# Designing an antibody Fv against an ArsR-type protein

An arginine on one helix stood out at this site, surrounded in the starting model by two aromatic rings, a leucine and an aspartate from the antibody. It belonged to the target, an HTH arsR-type domain-containing protein from the Terrabacteria group.

Target sequence: MPIIEELAAAVSLFHSLADPSRLLILRRLGQSEARVRDLTDELGLAQSTVSEHVACLRDCGLVTARAEGRQNFYSVATPEVLDVLESAQQLLASTGHKVDLCTTYGSQTR

Starting Fv: VH: EVTLKESGPALVKPTQTLTLTCTFSGFSLSTFLEAVGWIRQPPGKALEWLANIDSYDIKFYNPSLKNRLTISKDTSKNQVVLTMTNMDPVDTATYYCARIKRWAFAVWGQGTMVTVSS VL: DIQMTQSPSSLSASVGDRVTITCLASEDVNLKLAWYQQKPGKAPKLLIYAARFLQSGVPSRFSGSGSGTDYTLTISSLQPEDFATYYCQQSLSIPWTFGGGTKVEIK

Backbone model:
């Protein structure tokens, strides 16, 4: 596989994580499975927002669904997803959260 | 290094409320992916999960304990507190707190034995 | 609630033996399965998380396998320090539940 195609997949992976609501959902699903209703109640997010983010995470392969009757229970697909989030937390700590002050990507630009 | 330690009374009378404190070091519940849980083990018997709390104050309780449990945290003190009401002799057990990582109890405290009797 | 049934409840084995312990869940737990070792008077110690991942510091003679409802812990060559009780635990659904334990004793 050409190096450019591998980088495109890595960029897509980071894009899939670049949303505060999706990160909160992933963190919660990292504890145990949940339905959309469980996520809306626990995280204080609108149902349509949770449904859209969960569908996105599932399409990206980060979350799986288990059907039970007419309901779906979602869970994180593999522990490597949680490892990525943990590594990101460690990186933020190591760099003193300097990326948050960055003129291109910092919180002030949003 | 990560350590956890349970503290509380060794003896409780029936109907009284048990309060247990987990004091830990080597991690903080202000960190995005951290969580702590409580587990108990009656003498000679299997383990039973009680409750979890995470860094966002999301709490989970074993439904079989019918609102007897309350879990809370004090992030500044690196403490998690479990309260269990209406204690009964069947609740006699060793109580553990543990750090949760990757859907498992990764590091355990030494445990504290709680005996419930008159 | 997802019930976890371990078998056997106890076994006797010699140093160097290959030991397998099984854990049957009443419902699919989707690899959210952990294994713990506990010695008398001590807290449990995590061996395997997410069905097959070895916890840091755990010897490579321990391995986990399985999927769906059927999971196995294997000790490839039993050592003297491995005589203990072993527990499986599912973490897919609340309540998180443990198996009844498997006691491994010296023959």
């Amino acid at each position: 596989m050409p190096i450019i195609e591998e980088l495109a997949a890595a960029v897509s992976l980071f894009h899939s994580l670049a949303d505060p609501s999706r990160l909160l959902i992933l963190r919660r699903l990292g504890q145990s499975e949940a339905r959309v209703r469980d996520l809306t109640d626990e995280l204080g997010l609108a149902q349509s927002t949770v449904s859209e983010h969960v569908a996105c995470l599932r399409d990206c392969g980060l979350v799986t669904a288990r059907a039970e009757g007419r309901q779906n229970f979602y869970s994180v697909a593999t522990p490597e997803v949680l490892d990525v989030l943990e590594s990101a937390q460690q990186l933020l700590a190591s760099t003193g959260h300097k990326v948050d002050l960055c003129t291109t990507y910092g919180s002030q630009t949003r | 290094e990560v350590t956890l330690k349970e503290s509380g009374p060794a003896l409780v009378k029936p109907t009284q409320t048990l309060t247990l404190t987990c004091t830990f070091s080597g991690f903080s519940l202000s960190t995005f992916l951290e969580a702590v849980g409580w587990i108990r083990q009656p003498p000679g018997k299997a383990l039973e999960w009680l409750a979890n709390i995470d860094s966002y104050d999301i709490k989970f309780y074993n439904p079989s304990l019918k609102n007897r449990l309350t879990i809370s945290k004090d992030t500044s003190k690196n403490q998690v507190v479990l309260t269990m009401t209406n204690m009964d002799p069947v609740d006699t057990a060793t109580y553990y707190c543990a750090r949760i990582k990757r859907w498992a109890f990764a590091v355990w405290g030494q445990g504290t034995m709680v005996t419930v009797s008159s | 609630d997802i019930q976890m049934t371990q078998s056997p409840s106890s076994l006797s084995a010699s140093v160097g033996d290959r030991v397998t312990i099984t854990c049957l869940a009443s419902e699919d737990v989707n690899l959210k399965l952990a294994w713990y070792q506990q010695k008398p008077g001590k807290a449990p110690k995590l061996l395997i998380y997410a069905a097959r991942f070895l916890q840091s510091g755990v010897p490579s003679r321990f391995s986990g396998s399985g999927s769906g409802t059927d999971y196995t812990l294997t000790i490839s060559s039993l050592q003297p320090e491995d005589f203990a009780t072993y527990y499986c635990q599912q973490s897919l659904s609340i309540p998180w539940t443990f198996g009844g334990g498997t006691k491994v004793e010296i023959k």

All structures and binding outcomes here were computed predictions, not measurements. Binder residues are marked heavy or light, and numbering runs sequentially along each chain.

That arginine was target R27. Beyond it, the site ran through Q31 into a loop at S32 and E33, and also took in a strand around V76 and a helix spanning P79 to Q89. Each variant was made from the current lead, initially the starting Fv, and compared with it.

## CDR-H2 and the CDR3 loops

The way I saw it, heavy R102L + light L92R + light S93G was a large loss for predicted binding. Heavy R102 in CDR-H3 had formed salt bridges with target D83 and E86, while light L92 and S93 in CDR-L3 had hydrogen-bonded to target E33. The variant could not be placed reliably on the target. Removing the salt bridges and the serine hydroxyl plausibly hurt, but no single replacement could be blamed.

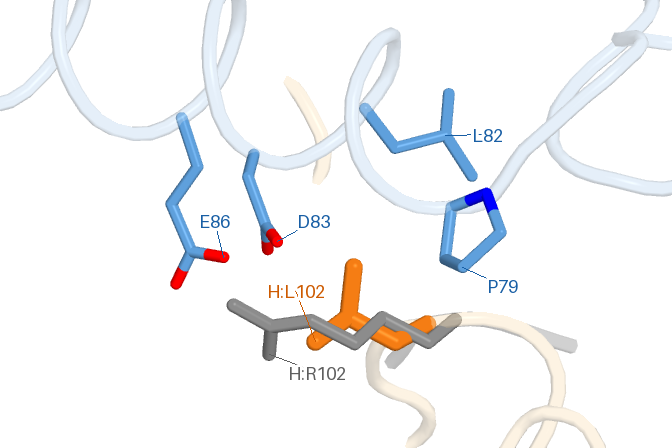
Heavy R102L beside target P79, L82, D83 and E86, with the old side chain gray, the new one orange and target residues blue. Here and below, any dashes link polar atoms that lie close in one sampled model; the text follows the consensus of the predictions, so the two can differ.

Heavy D54R was a large loss for modelled binding. This CDR-H2 aspartate had made a salt bridge with target R27 and a hydrogen bond to target Q31. No dependable complex emerged with arginine, probably because a long, positive side chain now faced another positive charge.

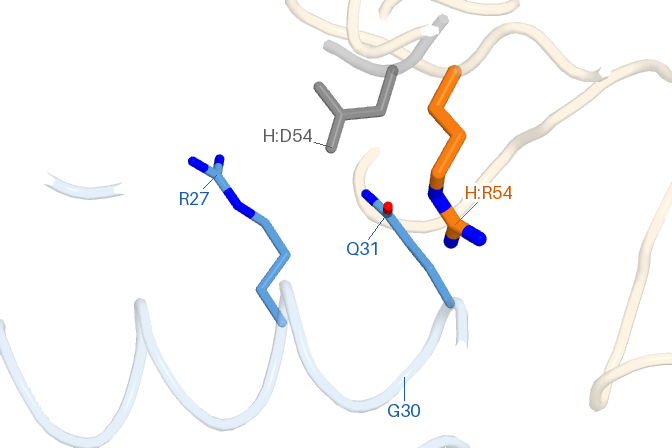
Heavy D54R with target R27, G30 and Q31.

For heavy Y56D + heavy F60V + heavy W103K, predicted binding deteriorated sharply relative to the current lead. Heavy Y56 had rested against target L24 and R27, and heavy F60 against target R28 and Q31. Heavy W103 had covered a largely nonpolar patch including target G30, V76, P79 and L82. Losing three aromatic surfaces likely explained why the variant found no convincing fit, though their shares were inseparable.

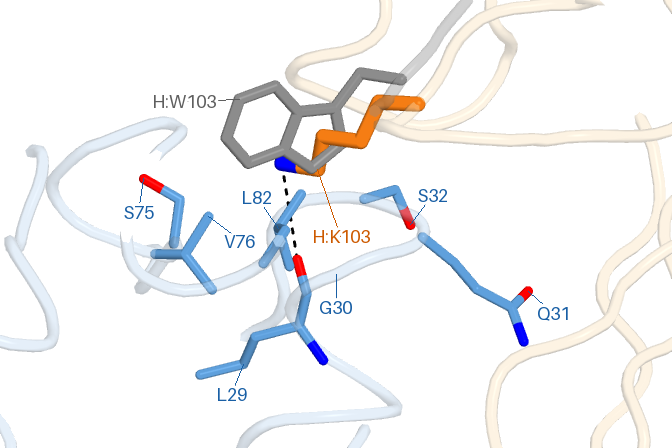
Heavy W103K among target G30, Q31, V76 and L82.

In the heavy F60H variant, computed recognition of the target was about equal to that of the current lead. Phenylalanine had packed against target R28 and Q31, whereas histidine only grazed target R28, S32 and E42. That packing apparently mattered little in this background, and the replacement was not kept.

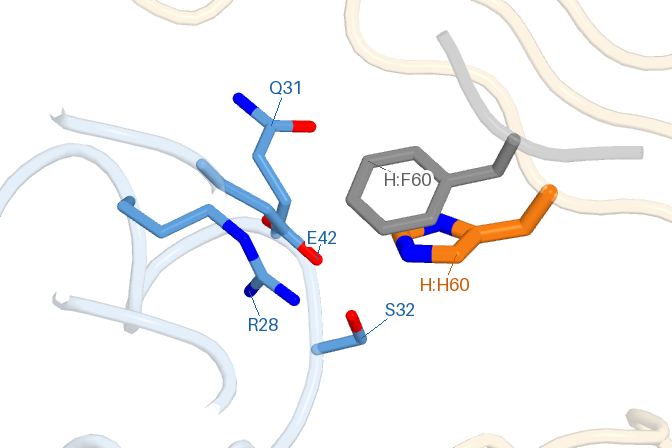
Heavy F60H near target R28, Q31, S32 and E42.

With heavy D54F on the binder, predicted affinity fell far below that of the current lead. Phenylalanine could supply neither the salt bridge to target R27 nor the hydrogen bond to target Q31, and the binding position became uncertain. Together with the arginine result, this suggested a need for something small and acidic.

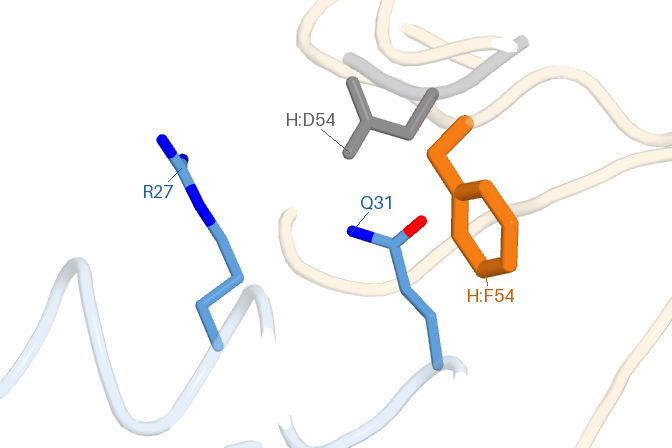
Heavy D54F beside target R27 and Q31.

## The light chain along the target's loop and strand

As I read it, light I94F was a large gain for predicted binding. Isoleucine in CDR-L3 had scarcely reached target S32, while phenylalanine packed against it. Elsewhere, heavy F60 gained packing with target E42, and heavy R102 with target L82 and D83. The larger ring may have filled a gap and seated the whole Fv more closely. This variant became the current lead.

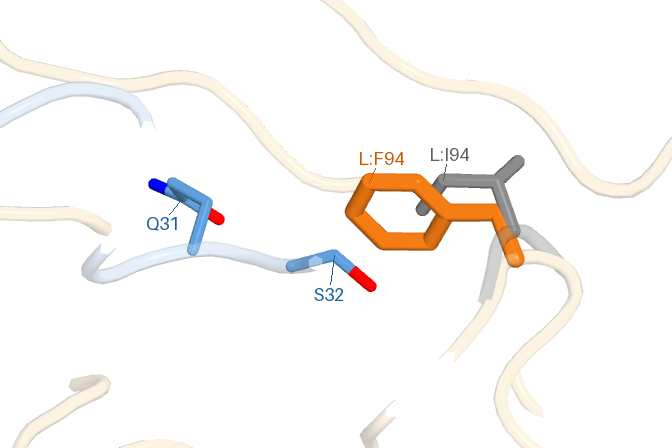
Light I94F with target Q31 and S32.

Light K32H was roughly binding-neutral in the model. The CDR-L1 lysine had hydrogen-bonded to the backbone of target V76, but histidine merely brushed target S75 and V76. Heavy R102 also lost its new packing, and light S93 its hydrogen bond to target E33. The contacts did not explain why so little changed, and lysine was retained.

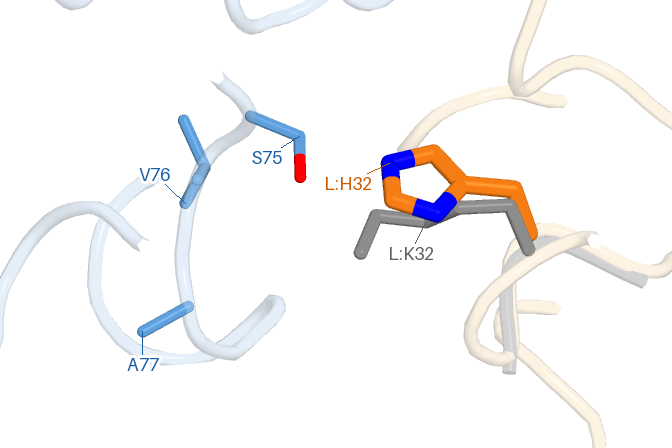
Light K32H beside target S75, V76 and A77.

For light L92P, predicted binding deteriorated relative to the current lead. Proline preserved the packing and backbone hydrogen bond with target E33, but not the backbone bond to target S32. Also lost were heavy F32's packing with target L23 and hydrogen bonds from heavy W103 to the target L29 backbone and from light N30 to target S75. Proline's constrained backbone may have shifted CDR-L3, and the Fv with it.

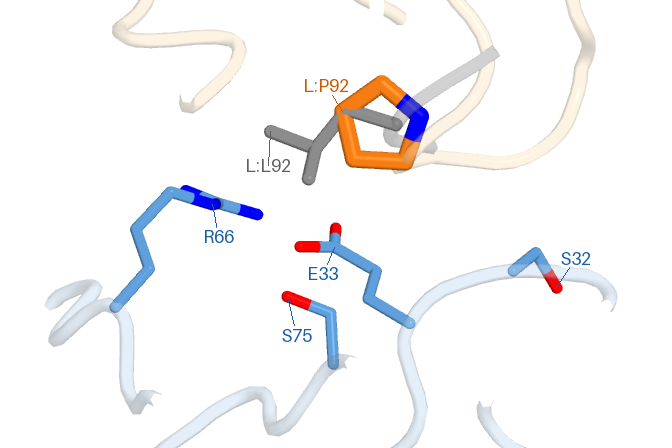
Light L92P near target S32, E33, R66 and S75.

In the light L92D variant, modelled recognition was far poorer than in the current lead. Leucine had lain against target E33, so aspartate would have traded nonpolar packing for a like charge beside that glutamate. Repulsion remained an inference, since the new complex was too uncertain to read.

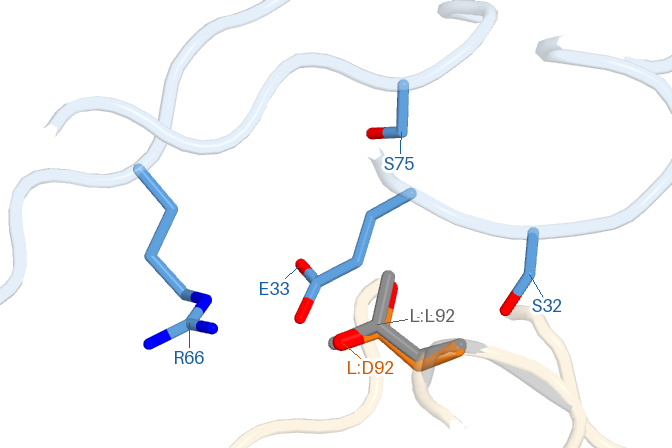
Light L92D, laid onto the earlier design's pose, with target S32, E33, R66 and S75.

## The heavy chain across the helices

With heavy L33F + heavy S55E + heavy R102Q, predicted affinity roughly matched the current lead. In CDR-H1, heavy F33 kept leucine's contacts with target R27, L85 and E86, adding packing with L82 and a backbone hydrogen bond to Q89. Heavy E55 formed a salt bridge with target R27, which serine had hardly reached. However, heavy Q102 offered only a hydrogen bond to target D83 in place of arginine's salt bridges, and heavy K101 lost its bridge to target E86. Gains and losses may have cancelled, and none of these replacements was kept.

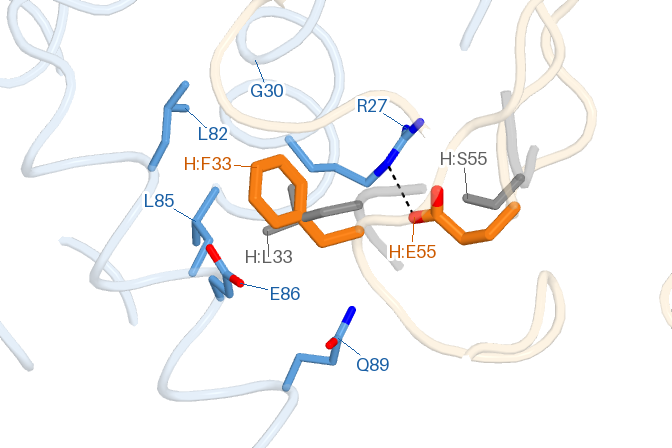
Heavy L33F + heavy S55E with target R27, L82, L85, E86 and Q89.

To my eye, heavy F60Q was a loss for predicted binding. The ring's packing across target R28, Q31 and E42 gave way to a hydrogen bond with E42, while heavy D54 gained one to target Q31. Since histidine had been tolerated, a flat ring may have suited this position better than a flexible amide, although histidine was tried in an earlier background.

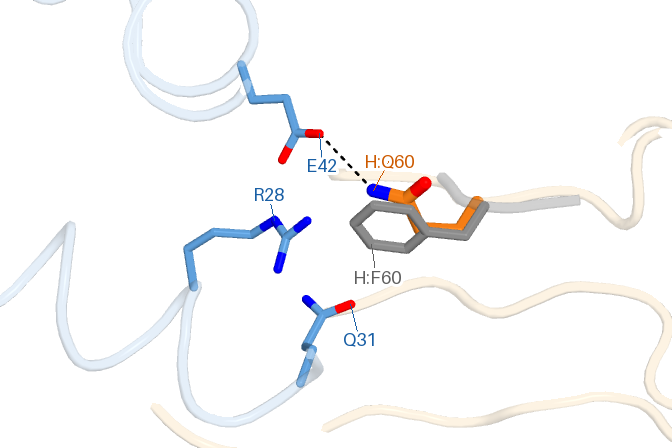
Heavy F60Q beside target R28, Q31 and E42.

## Heavy and light residues around target Q31

Heavy F32D + heavy F60Y + light W96Y was a loss for computed binding. Heavy D32 gave up packing with target L23 and formed a salt bridge with target R27, while heavy D54 lost its own, suggesting that the acids competed. Heavy Y60 exchanged broad packing for a hydrogen bond to target R28. Light W96 in CDR-L3 had hydrogen-bonded to target S32, but tyrosine made no consistent contact. This variant alone could not show which replacement was responsible.

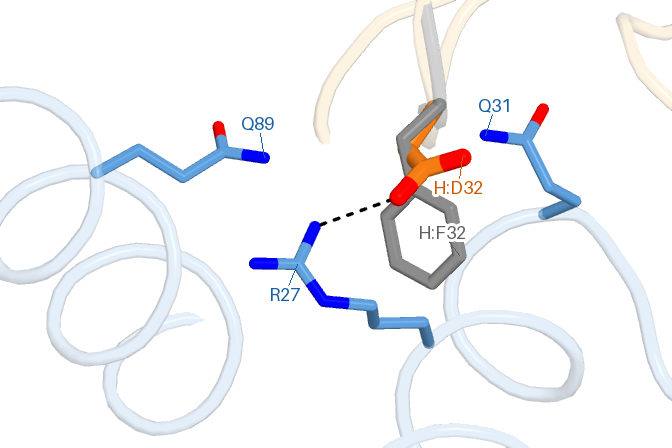
Heavy F32D, with the old binder laid onto the new pose, near target R27, Q31 and Q89.

For light W96Y alone, predicted binding improved relative to the current lead. Tyrosine hydrogen-bonded to the backbone of target Q31, replacing tryptophan's bond to target S32. Heavy F32 and D54 gained contacts with target R27, and heavy D54 a hydrogen bond to target Q31, although heavy R102 lost packing and light S91 lost a bond to target S32. The slimmer ring perhaps allowed a closer fit around this helix. The replacement was carried forward, and the preceding loss now pointed to one or both heavy replacements.

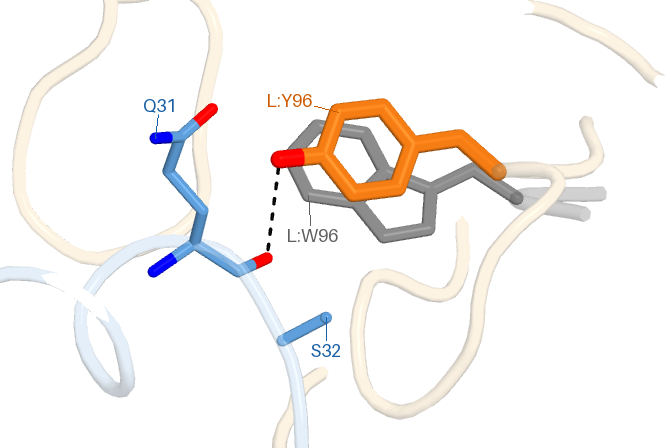
Light W96Y with target Q31 and S32.

In the heavy A35V + heavy W103F + light L31K variant, modelled recognition was improved over the current lead. Heavy V35 in CDR-H1 packed against target Q31, which alanine had only skimmed. Heavy F103 still covered target G30, V76, T78, P79 and L82, but lacked tryptophan's contact with Q31 and its hydrogen bonds to the target backbone. Light position 31 made no lasting contact before or after. Valine may have made up for the smaller ring, but no replacement was tested alone, and all three were kept.

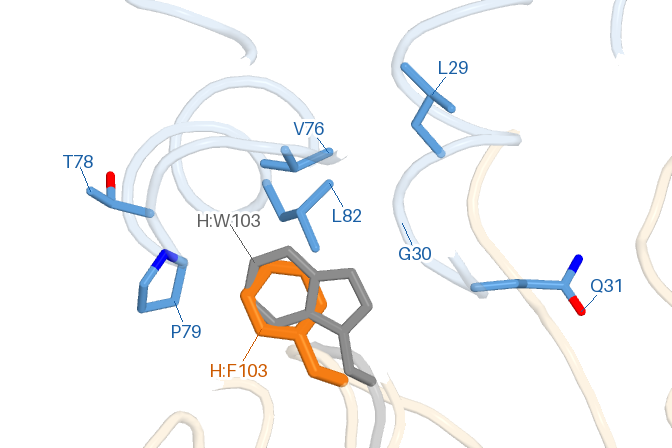
Heavy W103F among target G30, Q31, V76, T78, P79 and L82.

With light F94L, predicted affinity was about level with the current lead. Leucine still packed against target S32, though no longer against target Q31. Reaching S32, which the beta-branched isoleucine had hardly done, seemed to matter more than aromaticity. Phenylalanine stayed.

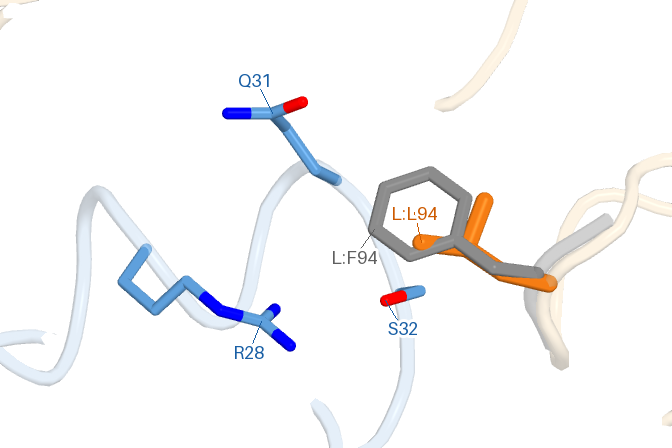
Light F94L near target R28, Q31 and S32.

## The whole interface

The best design carried heavy A35V + heavy W103F + light L31K + light I94F + light W96Y. It was predicted to bind far better than the starting Fv, with a confidently modelled interface.

Final Fv: VH: EVTLKESGPALVKPTQTLTLTCTFSGFSLSTFLEVVGWIRQPPGKALEWLANIDSYDIKFYNPSLKNRLTISKDTSKNQVVLTMTNMDPVDTATYYCARIKRFAFAVWGQGTMVTVSS VL: DIQMTQSPSSLSASVGDRVTITCLASEDVNKKLAWYQQKPGKAPKLLIYAARFLQSGVPSRFSGSGSGTDYTLTISSLQPEDFATYYCQQSLSFPYTFGGGTKVEIK

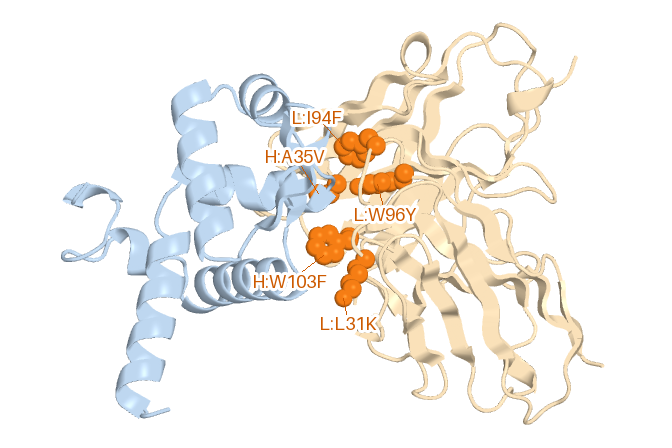
The final complex, with the target pale blue, the binder pale orange and side chains that differ from the start as orange spheres.

The predictions favored aspartate at heavy 54 facing target R27, flanked by aromatics at heavy 32 and 56, with a ring at heavy 60. They favored an aromatic at heavy 103 over the target's V76, P79 and L82 patch, where phenylalanine served well alongside heavy V35. Basic residues at heavy 101 and 102 complemented target E86 and D83, though heavy Q102 was tolerated in one combination. Along target Q31 to E33, they preferred leucine at light 92, phenylalanine or leucine at light 94 and tyrosine at light 96. They argued against bulky or positive residues at heavy 54, proline or aspartate at light 92, glutamine at heavy 60, and stripping several interface aromatics at once.